Engineer: The surface this binder covers is a patch of strands and adjoining loops on an mRNA interferase from the Parcubacteria group. The binder is a helical minibinder of 77 residues.

The target sequence is: MYIPDQGDIIYFNFSPSVGREQKGVRPAMVISRDIFNQSSGLAVVCPITSKQKNYPFEVLVEADQIYGFALIDQARAIDYNAREFKFISRAGAALIEEIKAKFISIVS

The starting binder is: SEEEKEEFDKDFSLIYRKGMMRKAEKLVREKDPNAEKKIQKLLERAERVYKAVMSKKNAEKYMKKARKEAAKIIAAQ

Predicted starting complex, target first:
């Protein structure tokens, strides 16, 4: 069983409980640690978008075939057991540290 | 809504295509002897991913753009 870990880049399906005509997959980076994720059944994720807005809480993400901007200020918890998602790749250590520092700066 | 889905598919295609093209450009820049073959494999992976995450119509549309851009990168060798 896959357990999300900090630094994982995932696709998750916004597949709605509302009909099937709209299925949106959005890439996201996991920022919560595996021990929290395993114990809670949740993962805290930051969505990744294609557009740079020159916003201080955007972080450039380049990993595997992904190039976009993680929105640290839009982090949210997802129930990874109740939602369909797929692992894409892992971020490098430098990127993980940058995201952690920016997330900490929001709450410290 | 259908408008939100179109926006998601477009946004996804931009994120994935840019990442793919940056890898392709690196292969060419570094004069990898198998650059063209490796770029073709990136496109094959992209097609499988697009088909899994977006409509058939959008997957075809955005793969066409990806193949065109990759051809330009290969031609610039």

How do they meet?

Analyst: The binder's first helix makes most of the contacts, and its second helps. The target offers hydrophobic side chains such as Tyr11, Pro27, Ile48 and Ile66, along with polar ones such as Ser50, Glu62, Asp64 and Gln65. Every structure and binding effect here comes from computation rather than measurement. Each candidate edits the binder and is compared with the baseline, the best design up to that point.

Engineer: Take F8M. In the first helix, Phe8 lies against the target's Gly24 and Arg26. What happens?

Analyst: The modelled interface improves, and this becomes the baseline. Met8 keeps both contacts and also reaches the target's Lys23. A flexible chain may follow this loop edge better than a rigid ring.

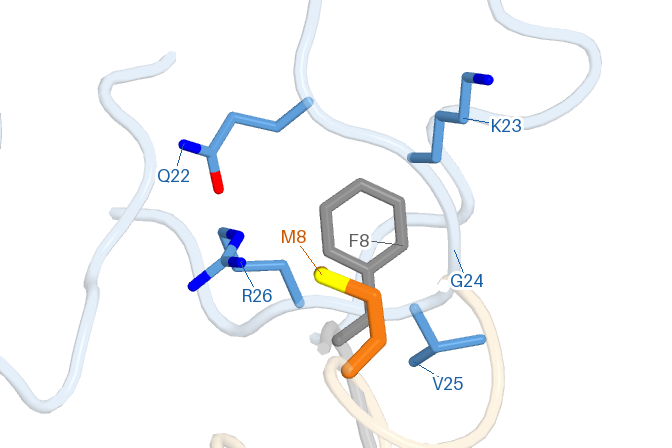
F8M is shown near the target's Gln22 to Arg26, with the old side chain gray, the new one orange and target residues blue. These views use one predicted model apiece and draw its polar contacts as dashes; only those that persist from model to model count as bonds in the text.

Engineer: What about M8E/L42I? Met8 has the contacts you describe, and Leu42, in the second helix, rests on the target's Gln65.

Analyst: It comes out ahead in the prediction, so both edits carry forward. Glu8 touches the target's Gly24 and Val25 and hydrogen-bonds to the Val25 backbone, while Ile42 stays on Gln65. The binder's Phe12 now reaches Ile88 and its Tyr16 hydrogen-bonds to Gln65, although its Val49 and Val53 lose contact with Tyr11 and Val25, respectively. The added bonds plausibly help, but neither edit can claim the credit alone.

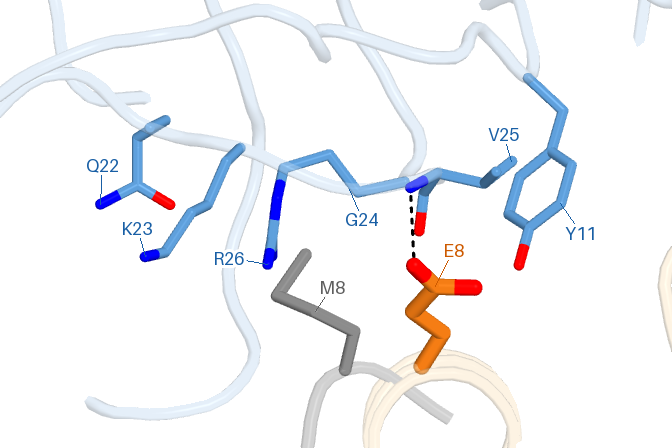
M8E is shown with the target's Tyr11, Gly24, Val25 and Arg26.

Engineer: And G19F/I42D? Gly19, in the first helix, only grazes the target's Asp64 to Tyr67, and Ile42 sits on Gln65.

Analyst: That is a large predicted loss, with no reliable placement of the binder. Glycine may leave room for the helix to approach closely, and aspartate puts a charge where a hydrophobic side chain fits. Either edit could be responsible.

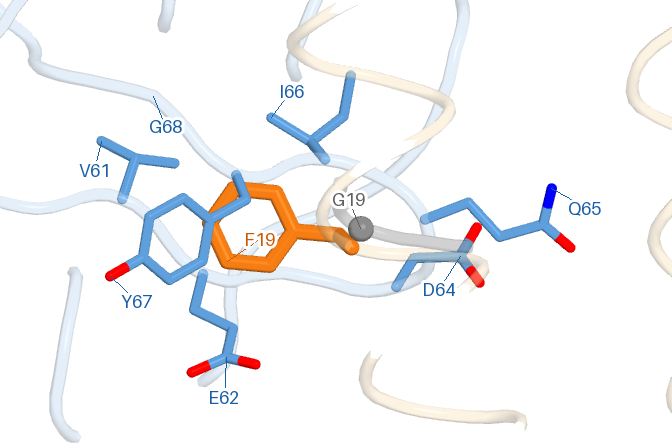
G19F is laid onto the earlier design's pose beside the target's Asp64 to Tyr67.

Engineer: Consider I15Y/M20V. Ile15 nestles among the target's Pro27, Ile48, Thr49, Ser50, Ile66 and Tyr67, with a backbone hydrogen bond to Tyr67. Met20 touches Gln65.

Analyst: The candidate ranks far worse, and its binding arrangement is uncertain. Tyrosine is probably too bulky for such an enclosed spot, though the shorter valine could contribute too.

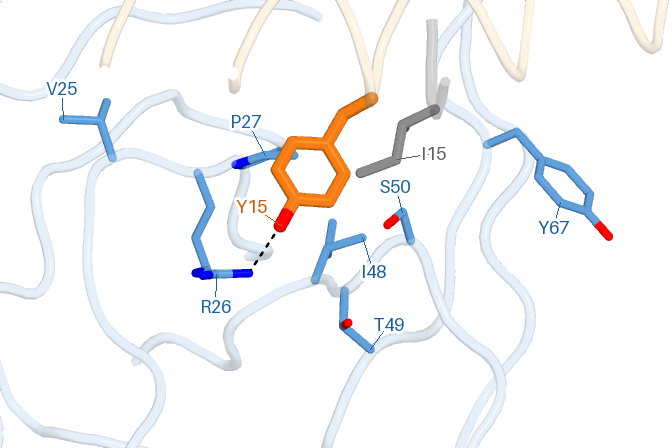
I15Y is shown among the target's Pro27, Ile48, Thr49, Ser50 and Tyr67.

Engineer: In the second helix, Val53 currently contacts the target's Tyr11. How does V53L fare?

Analyst: It outperforms the baseline in silico and replaces it. Leu53 touches the target's Lys86 and Ile88 as well as Tyr11, and the binder's Ala52 gains a backbone hydrogen bond to Lys86. The extra reach seems to fill out a hydrophobic contact across these strands.

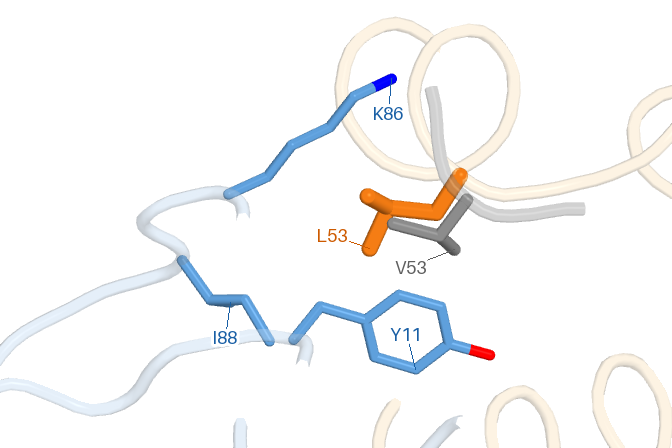
V53L is shown with the target's Tyr11, Lys86 and Ile88.

Engineer: Now D11I/R22I, both in the first helix. Asp11 forms a salt bridge with the target's Arg26 and a hydrogen bond with Ser50. Arg22 lies against Glu62 and Tyr67, forming a salt bridge with Glu62.

Analyst: The modelled interface deteriorates sharply. Ile11 hardly reaches its partners, and Ile22 keeps only Tyr67. Isoleucine can replace neither the charge pairs nor the hydrogen bond, which likely explains the drop.

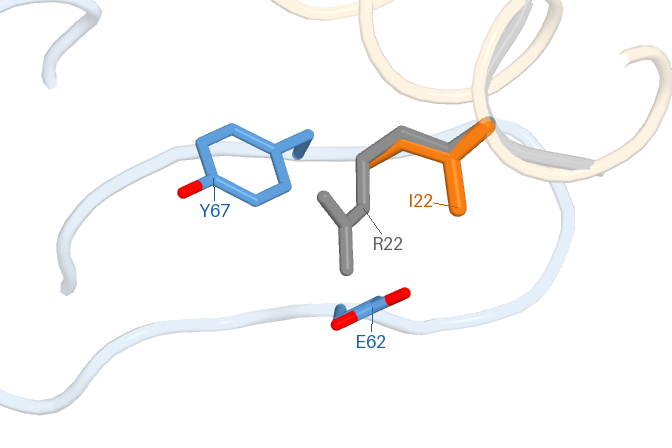
R22I is shown beside the target's Glu62 and Tyr67.

Engineer: What of D11F/A46D? Asp11 again has the target's Arg26 and Ser50 as partners, while Ala46, in the second helix, just brushes Gln65.

Analyst: It falls far behind in the prediction, and no dependable complex emerges. Phenylalanine cannot make Asp11's polar bonds, and Asp46 may be an awkward charge near the interface. Their effects can't be separated.

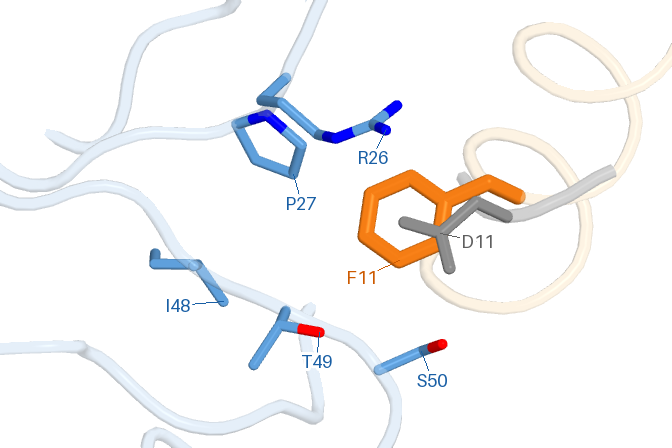
D11F is shown near the target's Arg26, Pro27 and Ser50.

Engineer: Suppose the edits are F12R/Y16K. In the first helix, Phe12 covers the target's Tyr11, Pro27 and Ile88. Tyr16 lies on Gln65 and Ile66 and hydrogen-bonds to Gln65.

Analyst: This underperforms badly in silico. Arg12 bonds to the target's Val25 backbone and Lys16 to Gln65, but the packing of both rings is gone. The binder's Glu8 also loses Val25, and its Ile15 stops packing on Tyr67. Hydrogen bonds apparently cannot make up for that much hydrophobic contact.

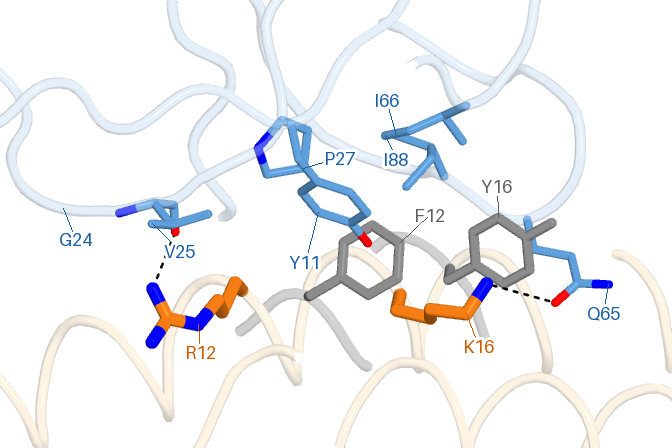
F12R/Y16K is shown with the target's Tyr11, Val25, Pro27, Gln65, Ile66 and Ile88.

Engineer: How about L14R/K23A, on the same helix? Leu14 touches the target's Ser50. The binder's Lys23 forms a salt bridge with Asp64 and rests on Gln65.

Analyst: The predicted loss is large. Arg14 still touches Ser50, but Ala23 has no salt bridge and scarcely meets Gln65. The binder's Phe12 picks up Ile66, yet Tyr16 loses its hydrogen bond to Gln65 and Ile42 its packing there. I suspect the weakened hold on that loop, though neither edit is isolated.

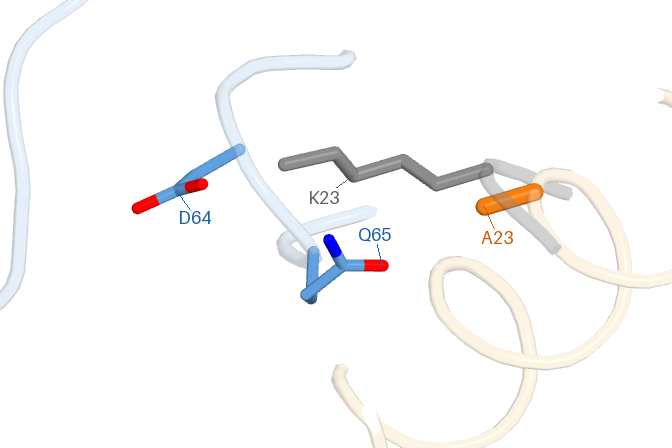
K23A is shown beside the target's Asp64 and Gln65.

Engineer: Then E8R. Glu8 contacts the target's Gly24 and Val25 and bonds to the Val25 backbone.

Analyst: It ranks much worse. Arg8 keeps only a packing contact with Val25. Phenylalanine and methionine also lack that bond, so charge may matter too: arginine could be unwelcome near the target's Lys23 and Arg26.

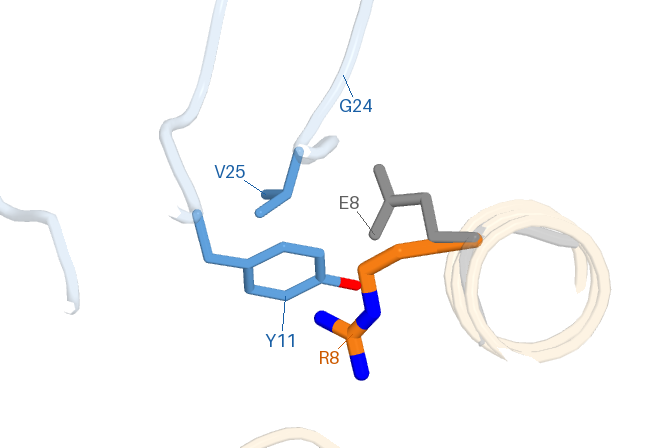
E8R is shown with the target's Tyr11, Gly24 and Val25.

Engineer: What does L14K do? Leu14's partner on the target is Ser50.

Analyst: The prediction is essentially level, and the baseline stays. Lys14 touches Ser50 too, so this position seems not to require leucine. That hints that K23A drives the L14R/K23A result, although lysine is an imperfect stand-in for arginine.

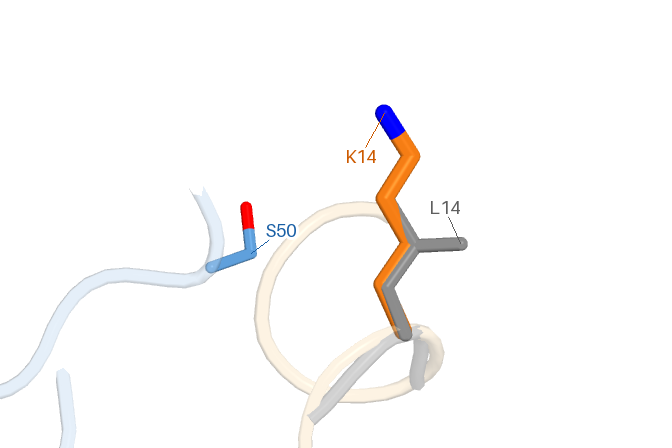
L14K is shown next to the target's Ser50.

Engineer: Take R22D, where Arg22 pairs with the target's Glu62 and leans on Tyr67.

Analyst: The modelled interface deteriorates severely. Asp22 puts a negative charge close to Glu62 and no longer packs on Tyr67. An attraction has probably become a repulsion.

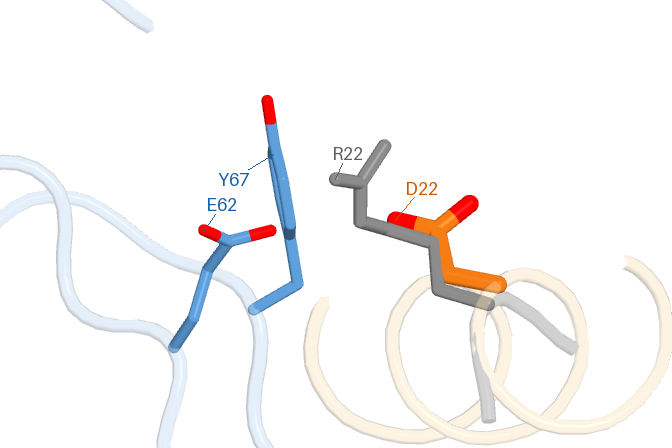
R22D is shown with the target's Glu62 and Tyr67.

Engineer: And M20F/K23R? The binder's Met20 and Lys23 both touch the target's Gln65, and Lys23 pairs with Asp64.

Analyst: It comes out well behind in the prediction. Phe20 and Arg23 both still touch Gln65, and the salt bridge survives. Only the binder's Ile42 loses its packing on Gln65, so the contacts don't explain a drop this large.

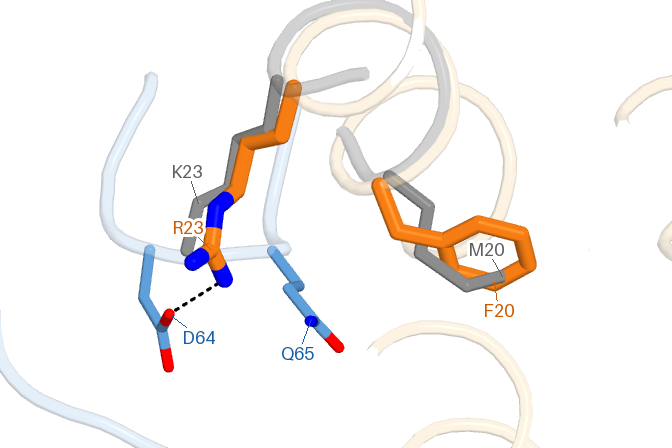
M20F/K23R is shown beside the target's Asp64 and Gln65.

Engineer: What about R22E? Arg22 has its salt bridge to the target's Glu62 and its contact with Tyr67.

Analyst: Here the predicted loss is heavy. Glu22 is long enough to retain Tyr67, but it sets like charge beside Glu62. Together with the aspartate result, this suggests that reach cannot compensate for an unfavorable charge.

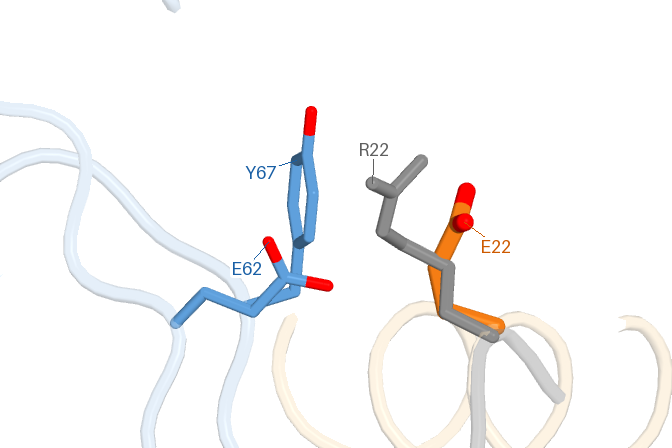
R22E is shown near the target's Glu62 and Tyr67.

Engineer: Consider Y16N. Tyr16 packs against the target's Gln65 and Ile66 and hydrogen-bonds to Gln65.

Analyst: It ranks far below the baseline, and the binder's position becomes unreliable. Asparagine can form hydrogen bonds but lacks the ring's reach and surface. Lys16 also gives up the packing, so the ring itself probably matters.

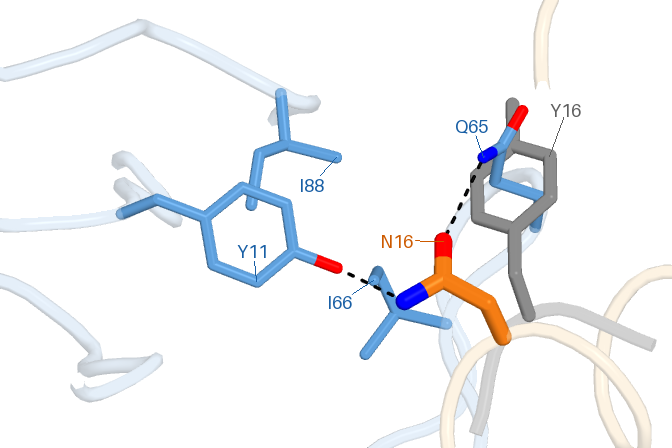
Y16N is shown with the target's Tyr11, Gln65, Ile66 and Ile88.

Engineer: How does F12R/K23E fare? Phe12 sits on the target's Tyr11, Pro27 and Ile88, while the binder's Lys23 engages Asp64 and Gln65.

Analyst: It underperforms by a wide margin in silico, with no trustworthy arrangement to inspect. Arginine would bring charge onto a hydrophobic patch, and glutamate would face the acidic Asp64. Both are plausible causes.

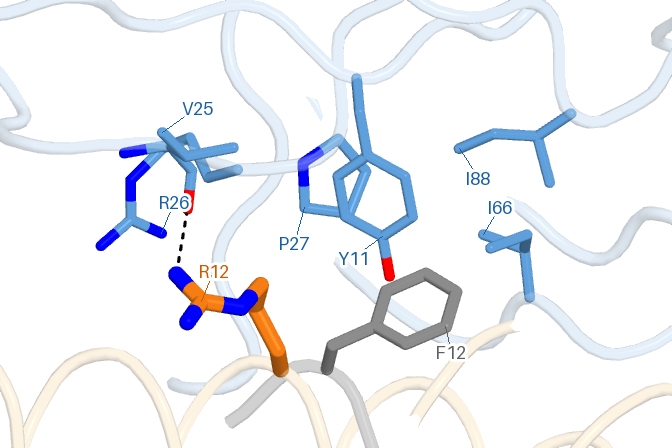
F12R is shown with the target's Tyr11, Pro27, Ile66 and Ile88.

Engineer: What if the edit is R22Y, replacing the arginine that contacts the target's Glu62 and Tyr67?

Analyst: It ranks worse, though less drastically than the acidic replacements. Tyr22 only skims Glu62, with neither the salt bridge nor the Tyr67 packing. A neutral ring presumably avoids repulsion but supplies little attraction.

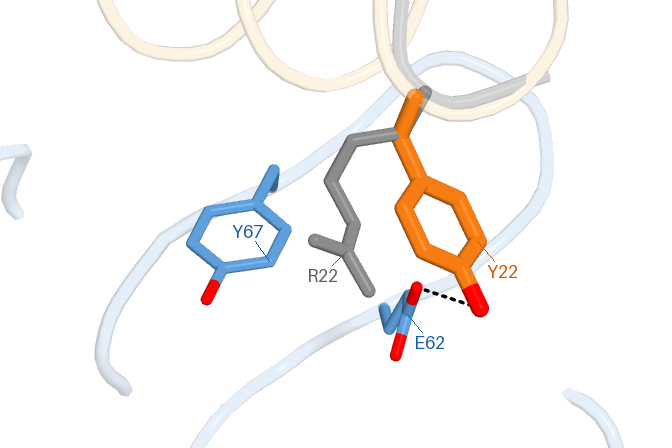
R22Y is shown beside the target's Glu62 and Tyr67.

Engineer: Now G19L/I42D. Gly19 lightly touches the target's Gln65 to Tyr67. Ile42 packs on Gln65 and, in this baseline, makes a backbone hydrogen bond to it.

Analyst: The candidate lands far behind in the prediction, without a credible docked structure. Leucine may crowd the gap, as phenylalanine might. But both candidates include I42D, so the need for glycine remains unproven.

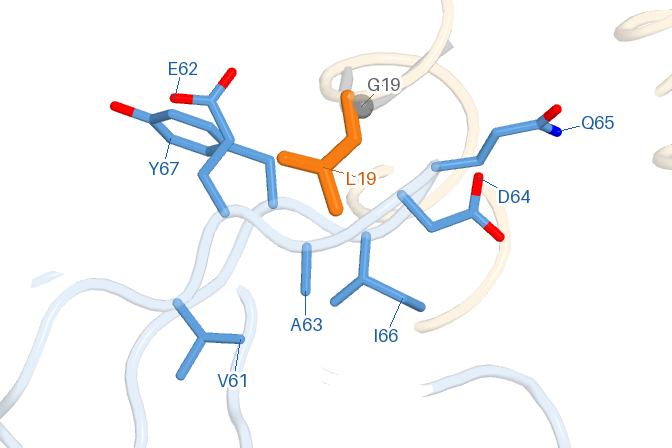
G19L is laid onto the earlier design's pose near the target's Gln65, Ile66 and Tyr67.

Engineer: And L53F? Leu53 lies against the target's Tyr11, Lys86 and Ile88.

Analyst: That brings a steep predicted loss. Phe53 touches the same residues, so the contacts offer no explanation. Perhaps the flat, rigid ring fits less well than leucine.

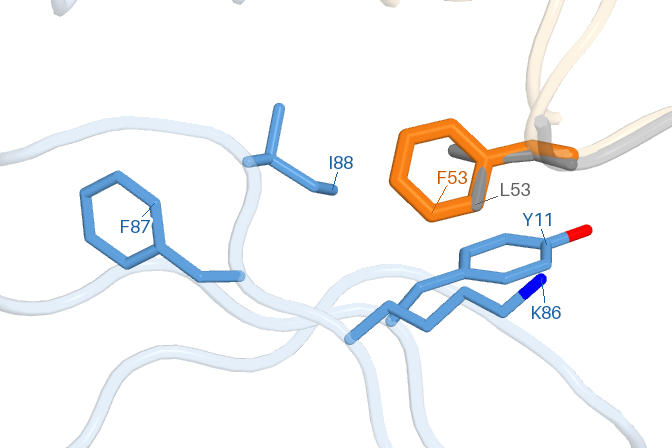
L53F is shown with the target's Tyr11, Lys86, Phe87 and Ile88.

Engineer: Which design is best overall?

Analyst: It is the baseline carrying F8E/L42I/V53L relative to the start. It ranks far better than the starting binder, and its interface is predicted with confidence.

Its sequence is: SEEEKEEEDKDFSLIYRKGMMRKAEKLVREKDPNAEKKIQKILERAERVYKALMSKKNAEKYMKKARKEAAKIIAAQ

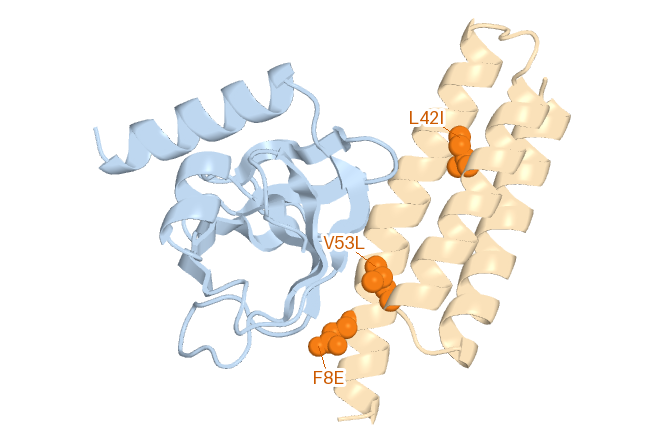
The whole final complex is shown with the target pale blue, the binder pale orange and the side chains that differ from the start as orange spheres.

Engineer: So what does this target want from a binder?

Analyst: The predictions favor a fitted hydrophobic center. The binder's Phe12 covers the target's Tyr11, Pro27 and Ile88, its Ile15 fits between Pro27, Ile48 and Ile66, and its Tyr16 lays a ring on Gln65 and Ile66. At binder position 53, leucine is preferred to both valine and phenylalanine against Tyr11, Lys86 and Ile88.

Around that center, they favor matched polar partners: the binder's Glu8 at the target's Val25 backbone, Asp11 at Arg26 and Ser50, Arg22 at Glu62, and Lys23 at Asp64. The binder's Arg45 also pairs with Asp64, though no candidate varies it. Met20 and Ile42 support the target's Gln65, while binder position 14 accepts leucine or lysine.

The clearest things the predictions disfavor are replacing Arg22, especially with an acid, putting arginine at position 8, shrinking Tyr16 to asparagine and putting phenylalanine at position 53. With evidence only from paired edits, they also caution against extra bulk at binder positions 15 and 19, charge at 12, 42 and 46, and removing the charges of Asp11 and Lys23.